Reading a Helical Interface: Designing a Minibinder against Phosphoribosyl-ATP Pyrophosphohydrolase

The chemical problem here is a helical surface of mixed character. A greasy stripe runs along the target's helices and wants nonpolar side chains, but acids and lysines are scattered along its edges, and each of them wants a partner of opposite charge. A binder has to satisfy both demands at once.

The target is phosphoribosyl-ATP pyrophosphohydrolase from Leptotrichia, an enzyme of histidine biosynthesis. The binder is a minibinder of 63 residues built from three helices. All structures here are models, and whether a mutation helps, harms or leaves binding alone is computed, not measured.

Target sequence: MEQWEMMAKMVKEFYLAFKQEEFLNKDMTEEREHLRDLLLMEEKTEYMKAEIENDTVGKLDAVADMAYVYIGTLLERCKGNVDLVARILYFDSADSELAEICDKIEKNNFNGIFLTAFKEVHRSNMTKLDKNGQPVYYTKGAKKGKIAKSELFEEPKLKEIIEGEDKIETSDYLQ
Starting binder sequence: DDELKKALIEFLDEFQKFIKGVLESDDVESFDDFMKKLLDEYKDFFKENPEVKKLMLKLFKKV

Here is the predicted structure of the unmutated complex.
Amino acid sequence: MEQWEMMAKMVKEFYLAFKQEEFLNKDMTEEREHLRDLLLMEEKTEYMKAEIENDTVGKLDAVADMAYVYIGTLLERCKGNVDLVARILYFDSADSELAEICDKIEKNNFNGIFLTAFKEVHRSNMTKLDKNGQPVYYTKGAKKGKIAKSELFEEPKLKEIIEGEDKIETSDYLQ
Amino acid sequence: DDELKKALIEFLDEFQKFIKGVLESDDVESFDDFMKKLLDEYKDFFKENPEVKKLMLKLFKKV
């Protein structure tokens, strides 16, 4: 349960840093649920592409992104309650989205590196903040108001995590 | 085979562009309208590739 709580705290940190806390303070609408489902579907599509191409780095990235998006959805449903989100992730064996994520982790033997990869995805997402620690937004076009990448943005370094697997401590295993 | 894999990747690329377009515009059609348009646009592809249609419907059943 400690690992799930840590992951939920990271996703909440993203919401606060990128001024998205309004979605943690109000009831989840059906329209918002649909948007969150489409976000998750986009990551599932990335996973399918990586699987077809035998792209292990792409699969790890996609599964980590799926977990990141899904935990965000749980945070919105739970109005930012990290402890409740962690309890749902730990105890709710009937959760089909969590089961799908865990099945992909197990199928690819990602158990030993997944928490490390999730931390790296979180680090990468946080590098979207500019040099002053502020979010950057599109100012024109269809994307206006959406989060953009700052000049400091770094892609997640997942290849190094996969190649360094034998150097990862057992405490980073997802339970 | 390689030709099927290439066709699947091309379809998934187009599908992904469609999702990203909806998400980036904040122009949310109902999920039912989204699915209706997708299934109609790719109806001939799904007829030729029924296992792809099955997979896509499985991916959306949670939404």

On the target, L35, L38, L39, M41, M48 and I52 supply most of the nonpolar surface. E42 and E46 are acidic, K49 is basic, and a nearby loop adds K143 and K146. In the starting model, binder helix 1 does most of the work. Its I9, L12, F15, I19 and L23 cover nonpolar ground, while D13, Q16, K20 and E24 meet the polar and charged residues. Helices 2 and 3 add contacts at the flanks.

Each variant below is compared with the template, meaning the best design so far. A mutation is carried forward only if the variant is predicted to be better than the template.

1. For the binder carrying K5T and D26E, the association with the target is predicted to be disfavored relative to the template. K5, on helix 1, lies against target I52, and T5 only grazes it. D26, in the loop after helix 1, starts with slight contacts to target L35 and K146, and E26 forms a salt bridge with K146. Elsewhere, binder I9 loses K49 and E53, and L59 loses K44. The shorter threonine probably covers less of I52, but the pair does not show which mutation is responsible.

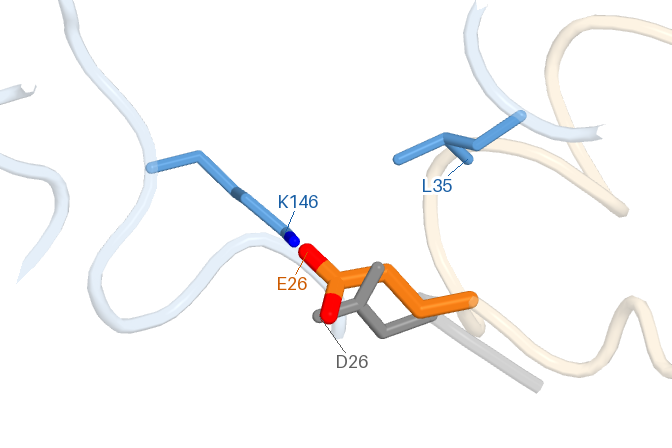
Close-up of D26E with target residues L35 and K146; the old side chain is gray, the new one orange and the target blue. These views use one predicted model apiece and draw its polar contacts as dashes; the text follows the consensus of the predictions, so the two can differ.

2. Under K20R, binding to the target is predicted to be essentially unaffected. K20 sits on helix 1 and pairs with target E42. R20 keeps that salt bridge and adds one to E46, while binder V28 gains contact with H34. Both side chains are positively charged, which suits this acidic patch and may be why the swap is neutral. The template stands.

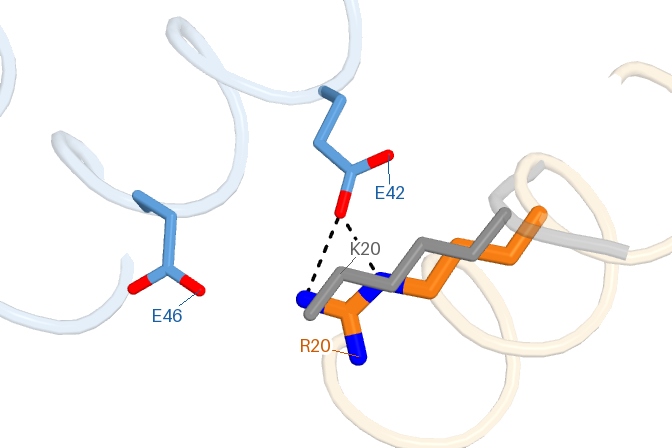
Close-up of K20R with target residues E42 and E46.

3. L12D: a much worse binder, by prediction. L12 is on helix 1, where it covers target T45, M48 and K49. With D12 the model no longer places this side chain reliably, so there are no new contacts to interpret. A likely reason is that aspartate puts a charge where leucine had offered M48 a nonpolar partner.

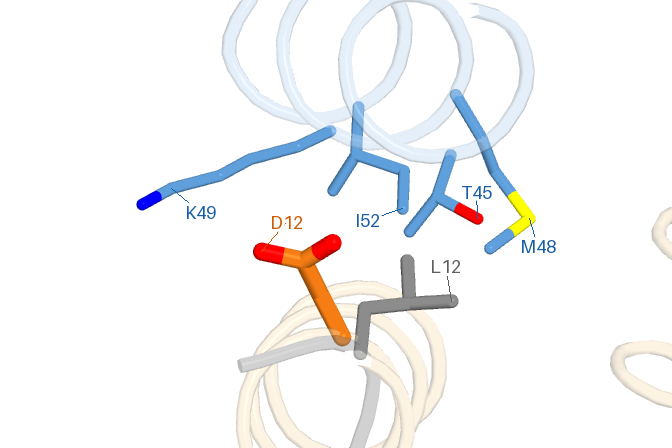
Close-up of L12D with target residues T45, M48, K49 and I52.

4. For the binder carrying F15A and D26K, the association with the target is predicted to be on par with the template. F15, on helix 1, touches target M41 and T45, and A15 makes no lasting contact. In the loop, K26 now lies against L35 but brings its positive charge close to K146, which is also positive. Binder V28 gains H34 and F31 gains L38. Like charges repel, so K26 may be a cost, but this pair alone cannot separate the two effects.

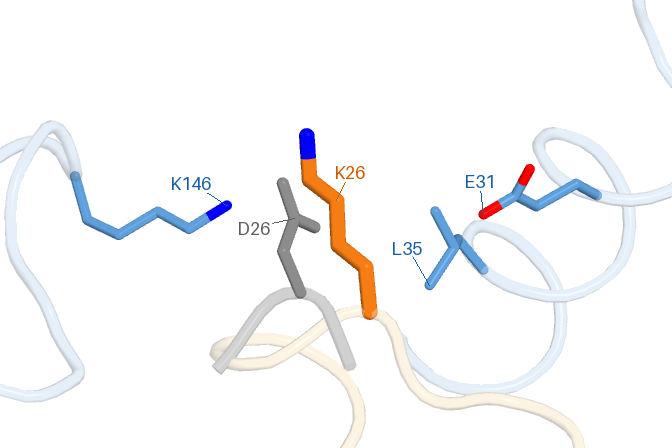
Close-up of D26K with target residues E31, L35 and K146.

5. Under K62N and V63K, binding to the target is predicted to be about the same. Both residues sit in the tail after helix 3. K62 lies against target S96 and E97, whereas N62 hydrogen-bonds to E100. V63 has no steady contact, and K63 reaches D37 and M41. Binder L59 loses K44. The gains and the loss may roughly cancel, and the template is kept.

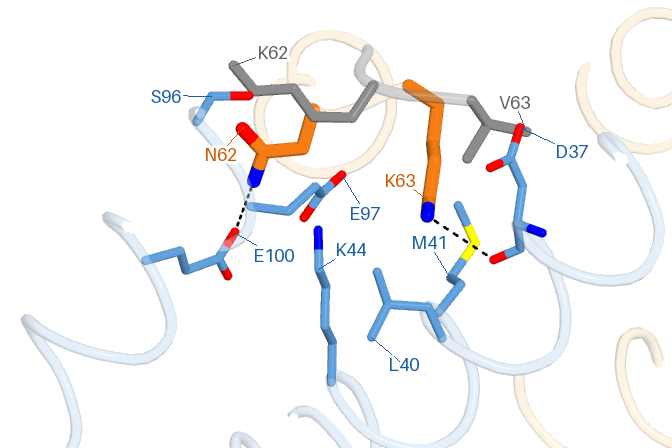
Close-up of K62N and V63K with target residues D37, L40, M41, K44, S96, E97 and E100.

6. K62H: no real change in predicted binding. The lysine's contacts with target S96 and E97 shrink to a light touch on E97 by H62, while V28 on helix 2 picks up H34. Losing most of the contact at position 62 costs little in the prediction, which suggests that this tail residue contributes little. The template does not change.

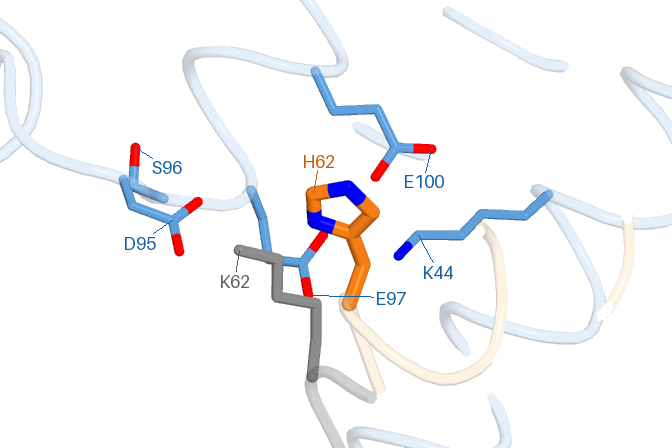
Close-up of K62H with target residues K44, D95, S96, E97 and E100.

7. For the binder carrying F15A, the association with the target is predicted to be strongly favored over the template, and this variant becomes the new template. The mutation removes the helix 1 phenylalanine from target M41 and T45, and A15 makes no steady contact in its place. On helix 2, however, V28 gains H34 and L38, and F31 gains L38. One inference is that the smaller side chain leaves room for these contacts. The same mutation paired with D26K was only neutral, so K26 appears to cancel the benefit, in line with its charge near K146.

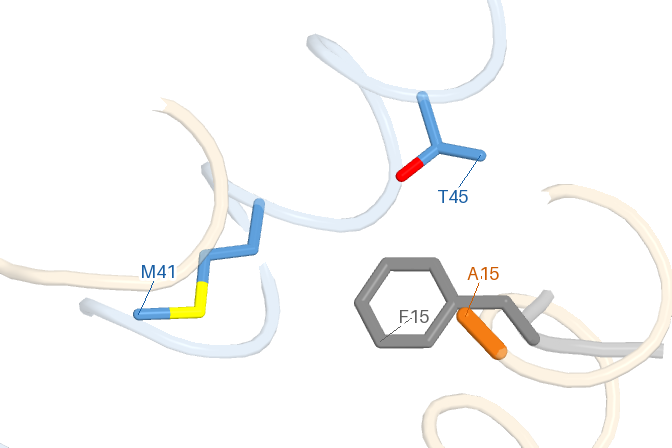
Close-up of F15A with target residues M41 and T45.

8. Under Q16I and E24D, binding to the target is predicted to be worse. Q16, at the center of helix 1, hydrogen-bonds to target E42, E46 and K49, and I16 keeps only packing against T45 and E46. E24, near the end of the same helix, has a salt bridge with K143, while D24 touches K143 without one. Binder K20 gains a salt bridge with E46, D13 gains packing on K49, and I9 loses K49. Isoleucine cannot hydrogen-bond through its side chain, a plausible reason for the loss, though two mutations are in play.

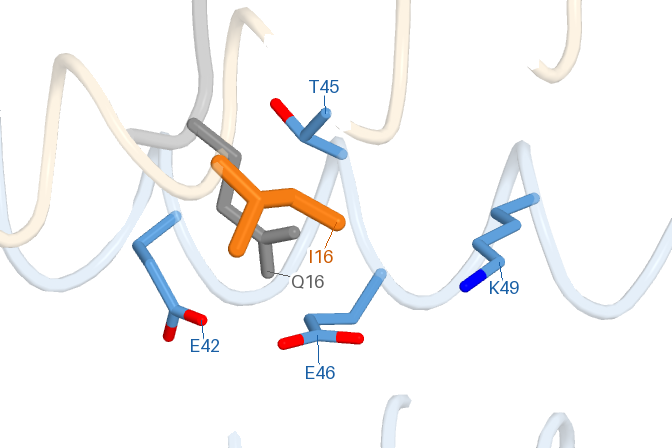
Close-up of Q16I with target residues E42, T45, E46 and K49.

9. Q16I: a much worse binder, by prediction. Tested alone, the mutation again replaces the hydrogen bonds to target E42, E46 and K49 with simple packing on T45 and E46. D13 gains packing on K49 and I9 loses it, as before. This isolates position 16: a nonpolar side chain leaves these polar and charged neighbors without a partner. The template still carries Q16.

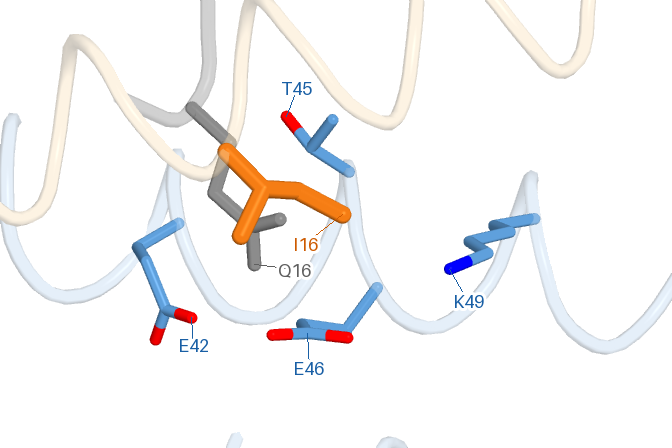
Close-up of Q16I, tested alone, with target residues E42, T45, E46 and K49.

10. For the binder carrying K20E and F60I, the association with the target is predicted to be strongly disfavored relative to the template. K20 pairs with target E42 from helix 1, and F60 covers M41 from helix 3. Neither replacement is placed reliably by the model. E20 would set a negative charge facing the acids E42 and E46, which probably hurts, whereas K20R kept the positive charge and was neutral. How much F60I adds is unknown.

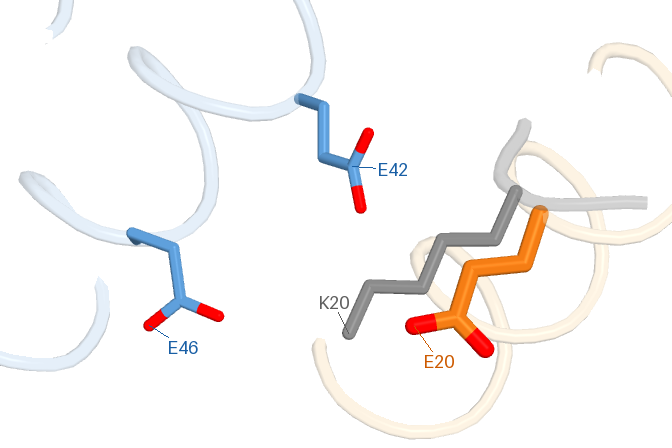
Close-up of K20E with target residues E42 and E46.

11. Under L38K, binding to the target is predicted to be much worse. The binder's own L38, on helix 2, has no steady contact with the target, and neither does K38. What changes is further along the helix, where binder V28 loses target H34 and L38. The contacts alone do not account for so large a drop. Leucine may be supporting the binder's own fold, where a charged lysine would fit poorly.

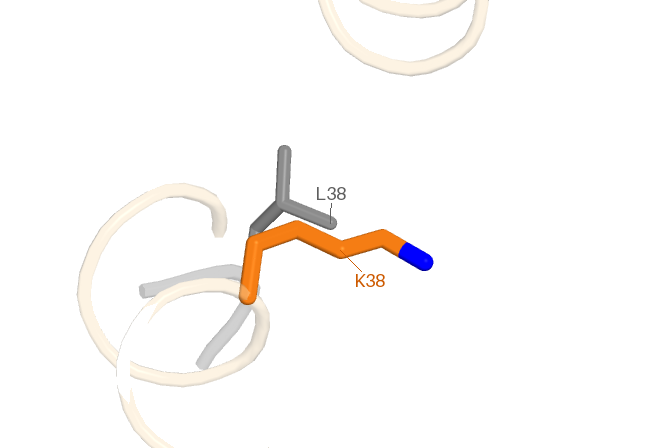
Close-up of L38K, with no target residue close enough to be drawn.

12. L55Y and L59R: a worse binder, by prediction. Both positions are on helix 3. L55 only grazes target M48, and Y55 lightly touches M48, E51 and I52. L59 covers K44, whereas R59 moves to M48 and forms a salt bridge with E51. Binder S30 gains H34, F60 gains T45, and Q16 gains a hydrogen bond to T45 but loses its bond to E42 and its packing on E42 and E46. The new salt bridge evidently does not make up for the rest, and the two mutations cannot be separated.

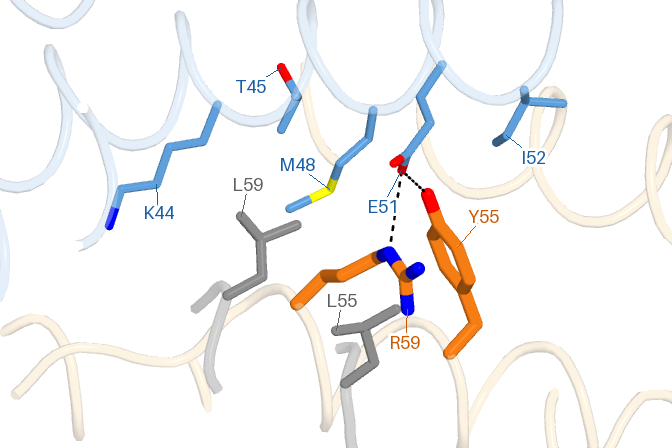
Close-up of L59R and L55Y with target residues K44, T45, M48, E51 and I52.

13. For the binder carrying I9A, the association with the target is predicted to be strongly disfavored relative to the template. I9, on helix 1, covers target K49, I52 and E53, and A9 barely reaches I52. Binder V28 also loses L38, and M56 loses M48. The simplest inference is size: alanine is too small to fill the space that isoleucine occupied.

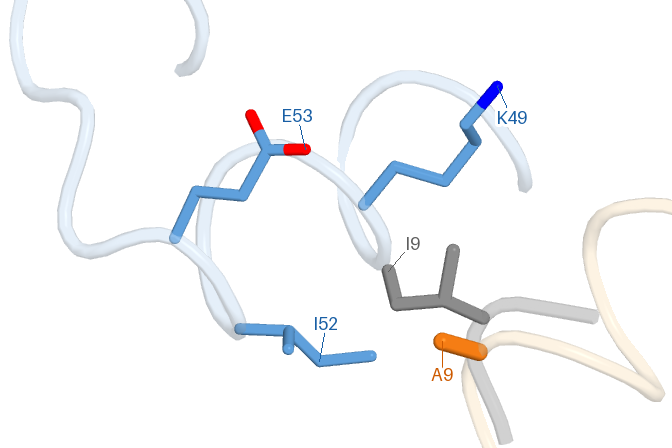
Close-up of I9A with target residues K49, I52 and E53.

14. Under L8I and F31Y, binding to the target is predicted to be worse. On helix 1, I8 keeps the contact that L8 made with target I52. On helix 2, F31 covers L38 and M41, and Y31 holds neither. Q16 also loses packing on E42 and E46. The added hydroxyl makes tyrosine more polar, which may suit this nonpolar spot poorly. The contacts point toward position 31, but the pair leaves that unproven.

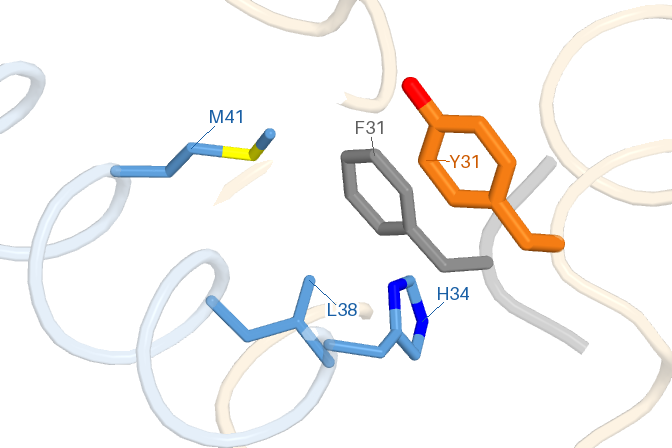
Close-up of F31Y with target residues H34, L38 and M41.

15. Q16T and L23A: a much worse binder, by prediction. Both residues are on helix 1. Q16 holds its hydrogen bonds to target E42, E46 and K49, and L23 covers L38 and L39. Neither T16 nor A23 gets a reliable position in the model. Both replacements are smaller than the originals and probably reach less of the target, but their shares of the loss are unknown.

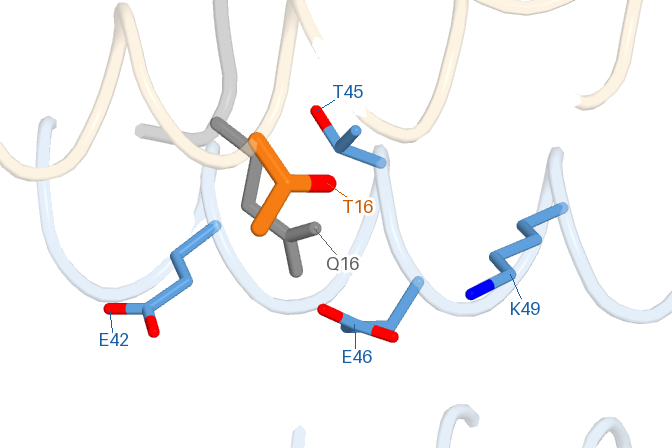
Close-up of Q16T with target residues E42, T45, E46 and K49.

16. For the binder carrying D13I, the association with the target is predicted to be strongly disfavored relative to the template. D13, on helix 1, makes a salt bridge with target K49, and I13 merely brushes that lysine. Binder F34 gains L38, while M56 loses M48. Isoleucine has no charge to offer K49, which is the likeliest reason for the drop.

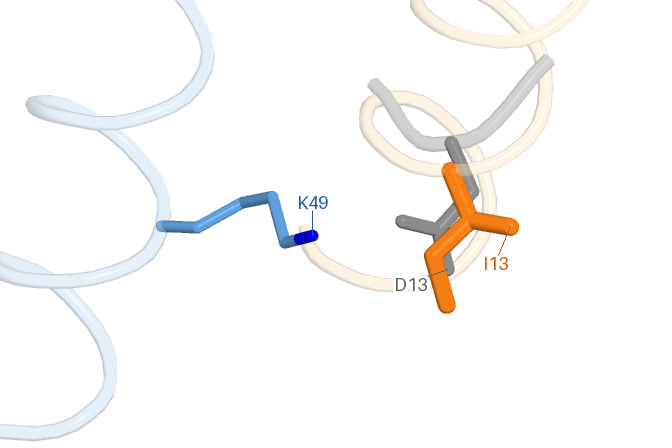
Close-up of D13I with target residue K49.

17. Under L12M and E24D, binding to the target is predicted to be much worse. M12 keeps every contact that L12 had on helix 1, with target T45, M48 and K49. D24 touches A142 and K143 but loses the salt bridge that E24 made with K143. Q16 also loses packing on E42 and E46. Aspartate has the same charge as glutamate but is shorter, so it may not reach K143 as well. The contacts do not fully explain the size of the drop, and the pair stays unresolved.

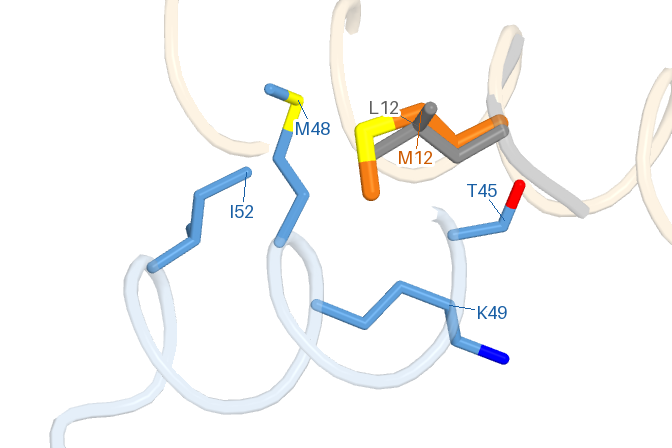
Close-up of L12M with target residues T45, M48, K49 and I52.

18. L23F and L59F: a much worse binder, by prediction. On helix 1, F23 keeps target L38 and L39, adds L35, and its backbone hydrogen-bonds to K146. On helix 3, F59 keeps K44 and adds M48. Meanwhile Q16 loses its hydrogen bond to E42 and its packing there, and D26 loses its salt bridge with K146. The larger rings may gain local contact at the expense of polar pairings, but neither mutation was isolated.

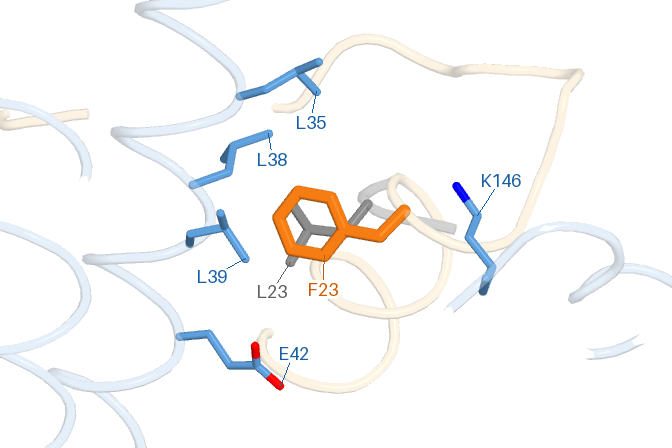
Close-up of L23F with target residues L35, L38, L39, E42 and K146.

19. For the binder carrying L55Q and F60Y, the association with the target is predicted to be favored over the template, and both mutations are carried forward. On helix 3, L55 only grazed target M48, and Q55 makes no steady contact. F60 covered M41, and Y60 keeps that while adding a hydrogen bond to T45. Tyrosine pairs an aromatic ring with a polar hydroxyl, which plausibly suits a site where M41 and T45 are neighbors. The pair was tested together, so the share owed to Q55 is open.

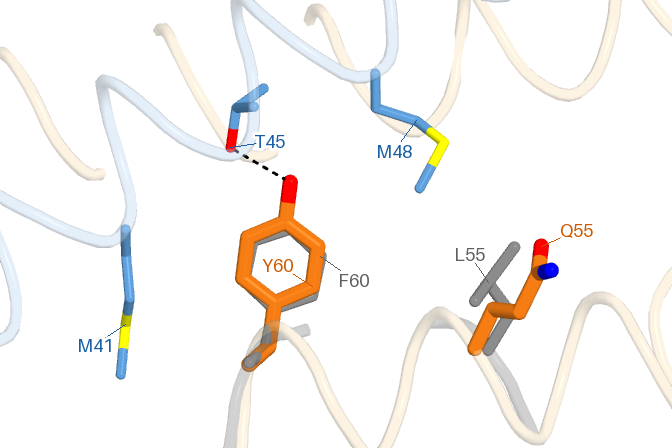
Close-up of F60Y and L55Q with target residues M41, T45 and M48.

The last variant is the best design overall. It carries F15A, L55Q and F60Y, and it is predicted to bind far better than the starting design.

Final binder sequence: DDELKKALIEFLDEAQKFIKGVLESDDVESFDDFMKKLLDEYKDFFKENPEVKKQMLKLYKKV

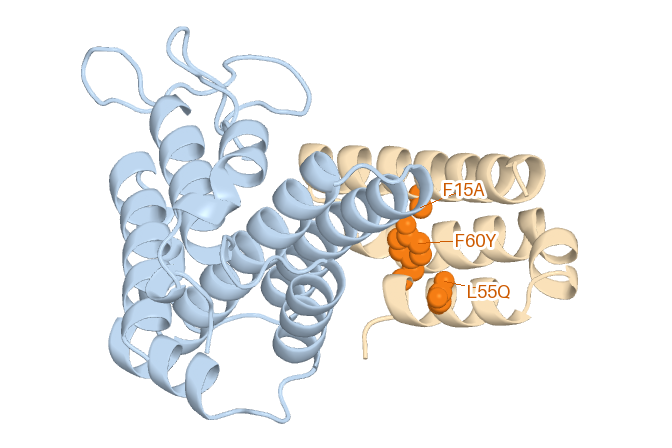
The whole final complex, with the target pale blue, the binder pale orange and the side chains that differ from the start shown as orange spheres.

What does this target want from a binder? The predictions favor a first helix that alternates between nonpolar and polar duties. I9 should stay large and nonpolar over target K49, I52 and E53, since alanine is predicted to be far too small. L12 should stay nonpolar over M48, since aspartate fails there, while methionine remains unresolved because it was tested only alongside E24D. L23 belongs against the target's leucines, although its replacements were tested only in pairs.

Between these, the charges need matching. D13 answers K49, and losing that acid is costly. Position 20 should be positive opposite E42 and E46: lysine and arginine are predicted to be equivalent, and glutamate appeared only in a failing pair. Q16 is best left as glutamine, because isoleucine alone is much worse and threonine fared badly in a pair. Near the loop lysines, the predictions favor keeping E24 and avoiding a positive charge at position 26, with some doubt about E24 because aspartate was never tested there alone.

Contact is not everything. Alanine at position 15 gives up direct contact yet is predicted to help greatly, and the binder's L38 matters without touching the target. On helix 2, V28 and F31 supply nonpolar cover for target L38, and a more polar residue at 31 looks unwise, though that too was tested only in a pair. On helix 3, Y60 is favored together with Q55, while changes at L59 appeared only in losing pairs. The tail at 62 and 63 looks tolerant.

The broad advice is to keep the nonpolar stripe covered, give each charged neighbor an opposite charge or a hydrogen-bonding partner, and avoid bulk that brings no benefit. These are predictions, and whether any of these designs truly binds remains unknown.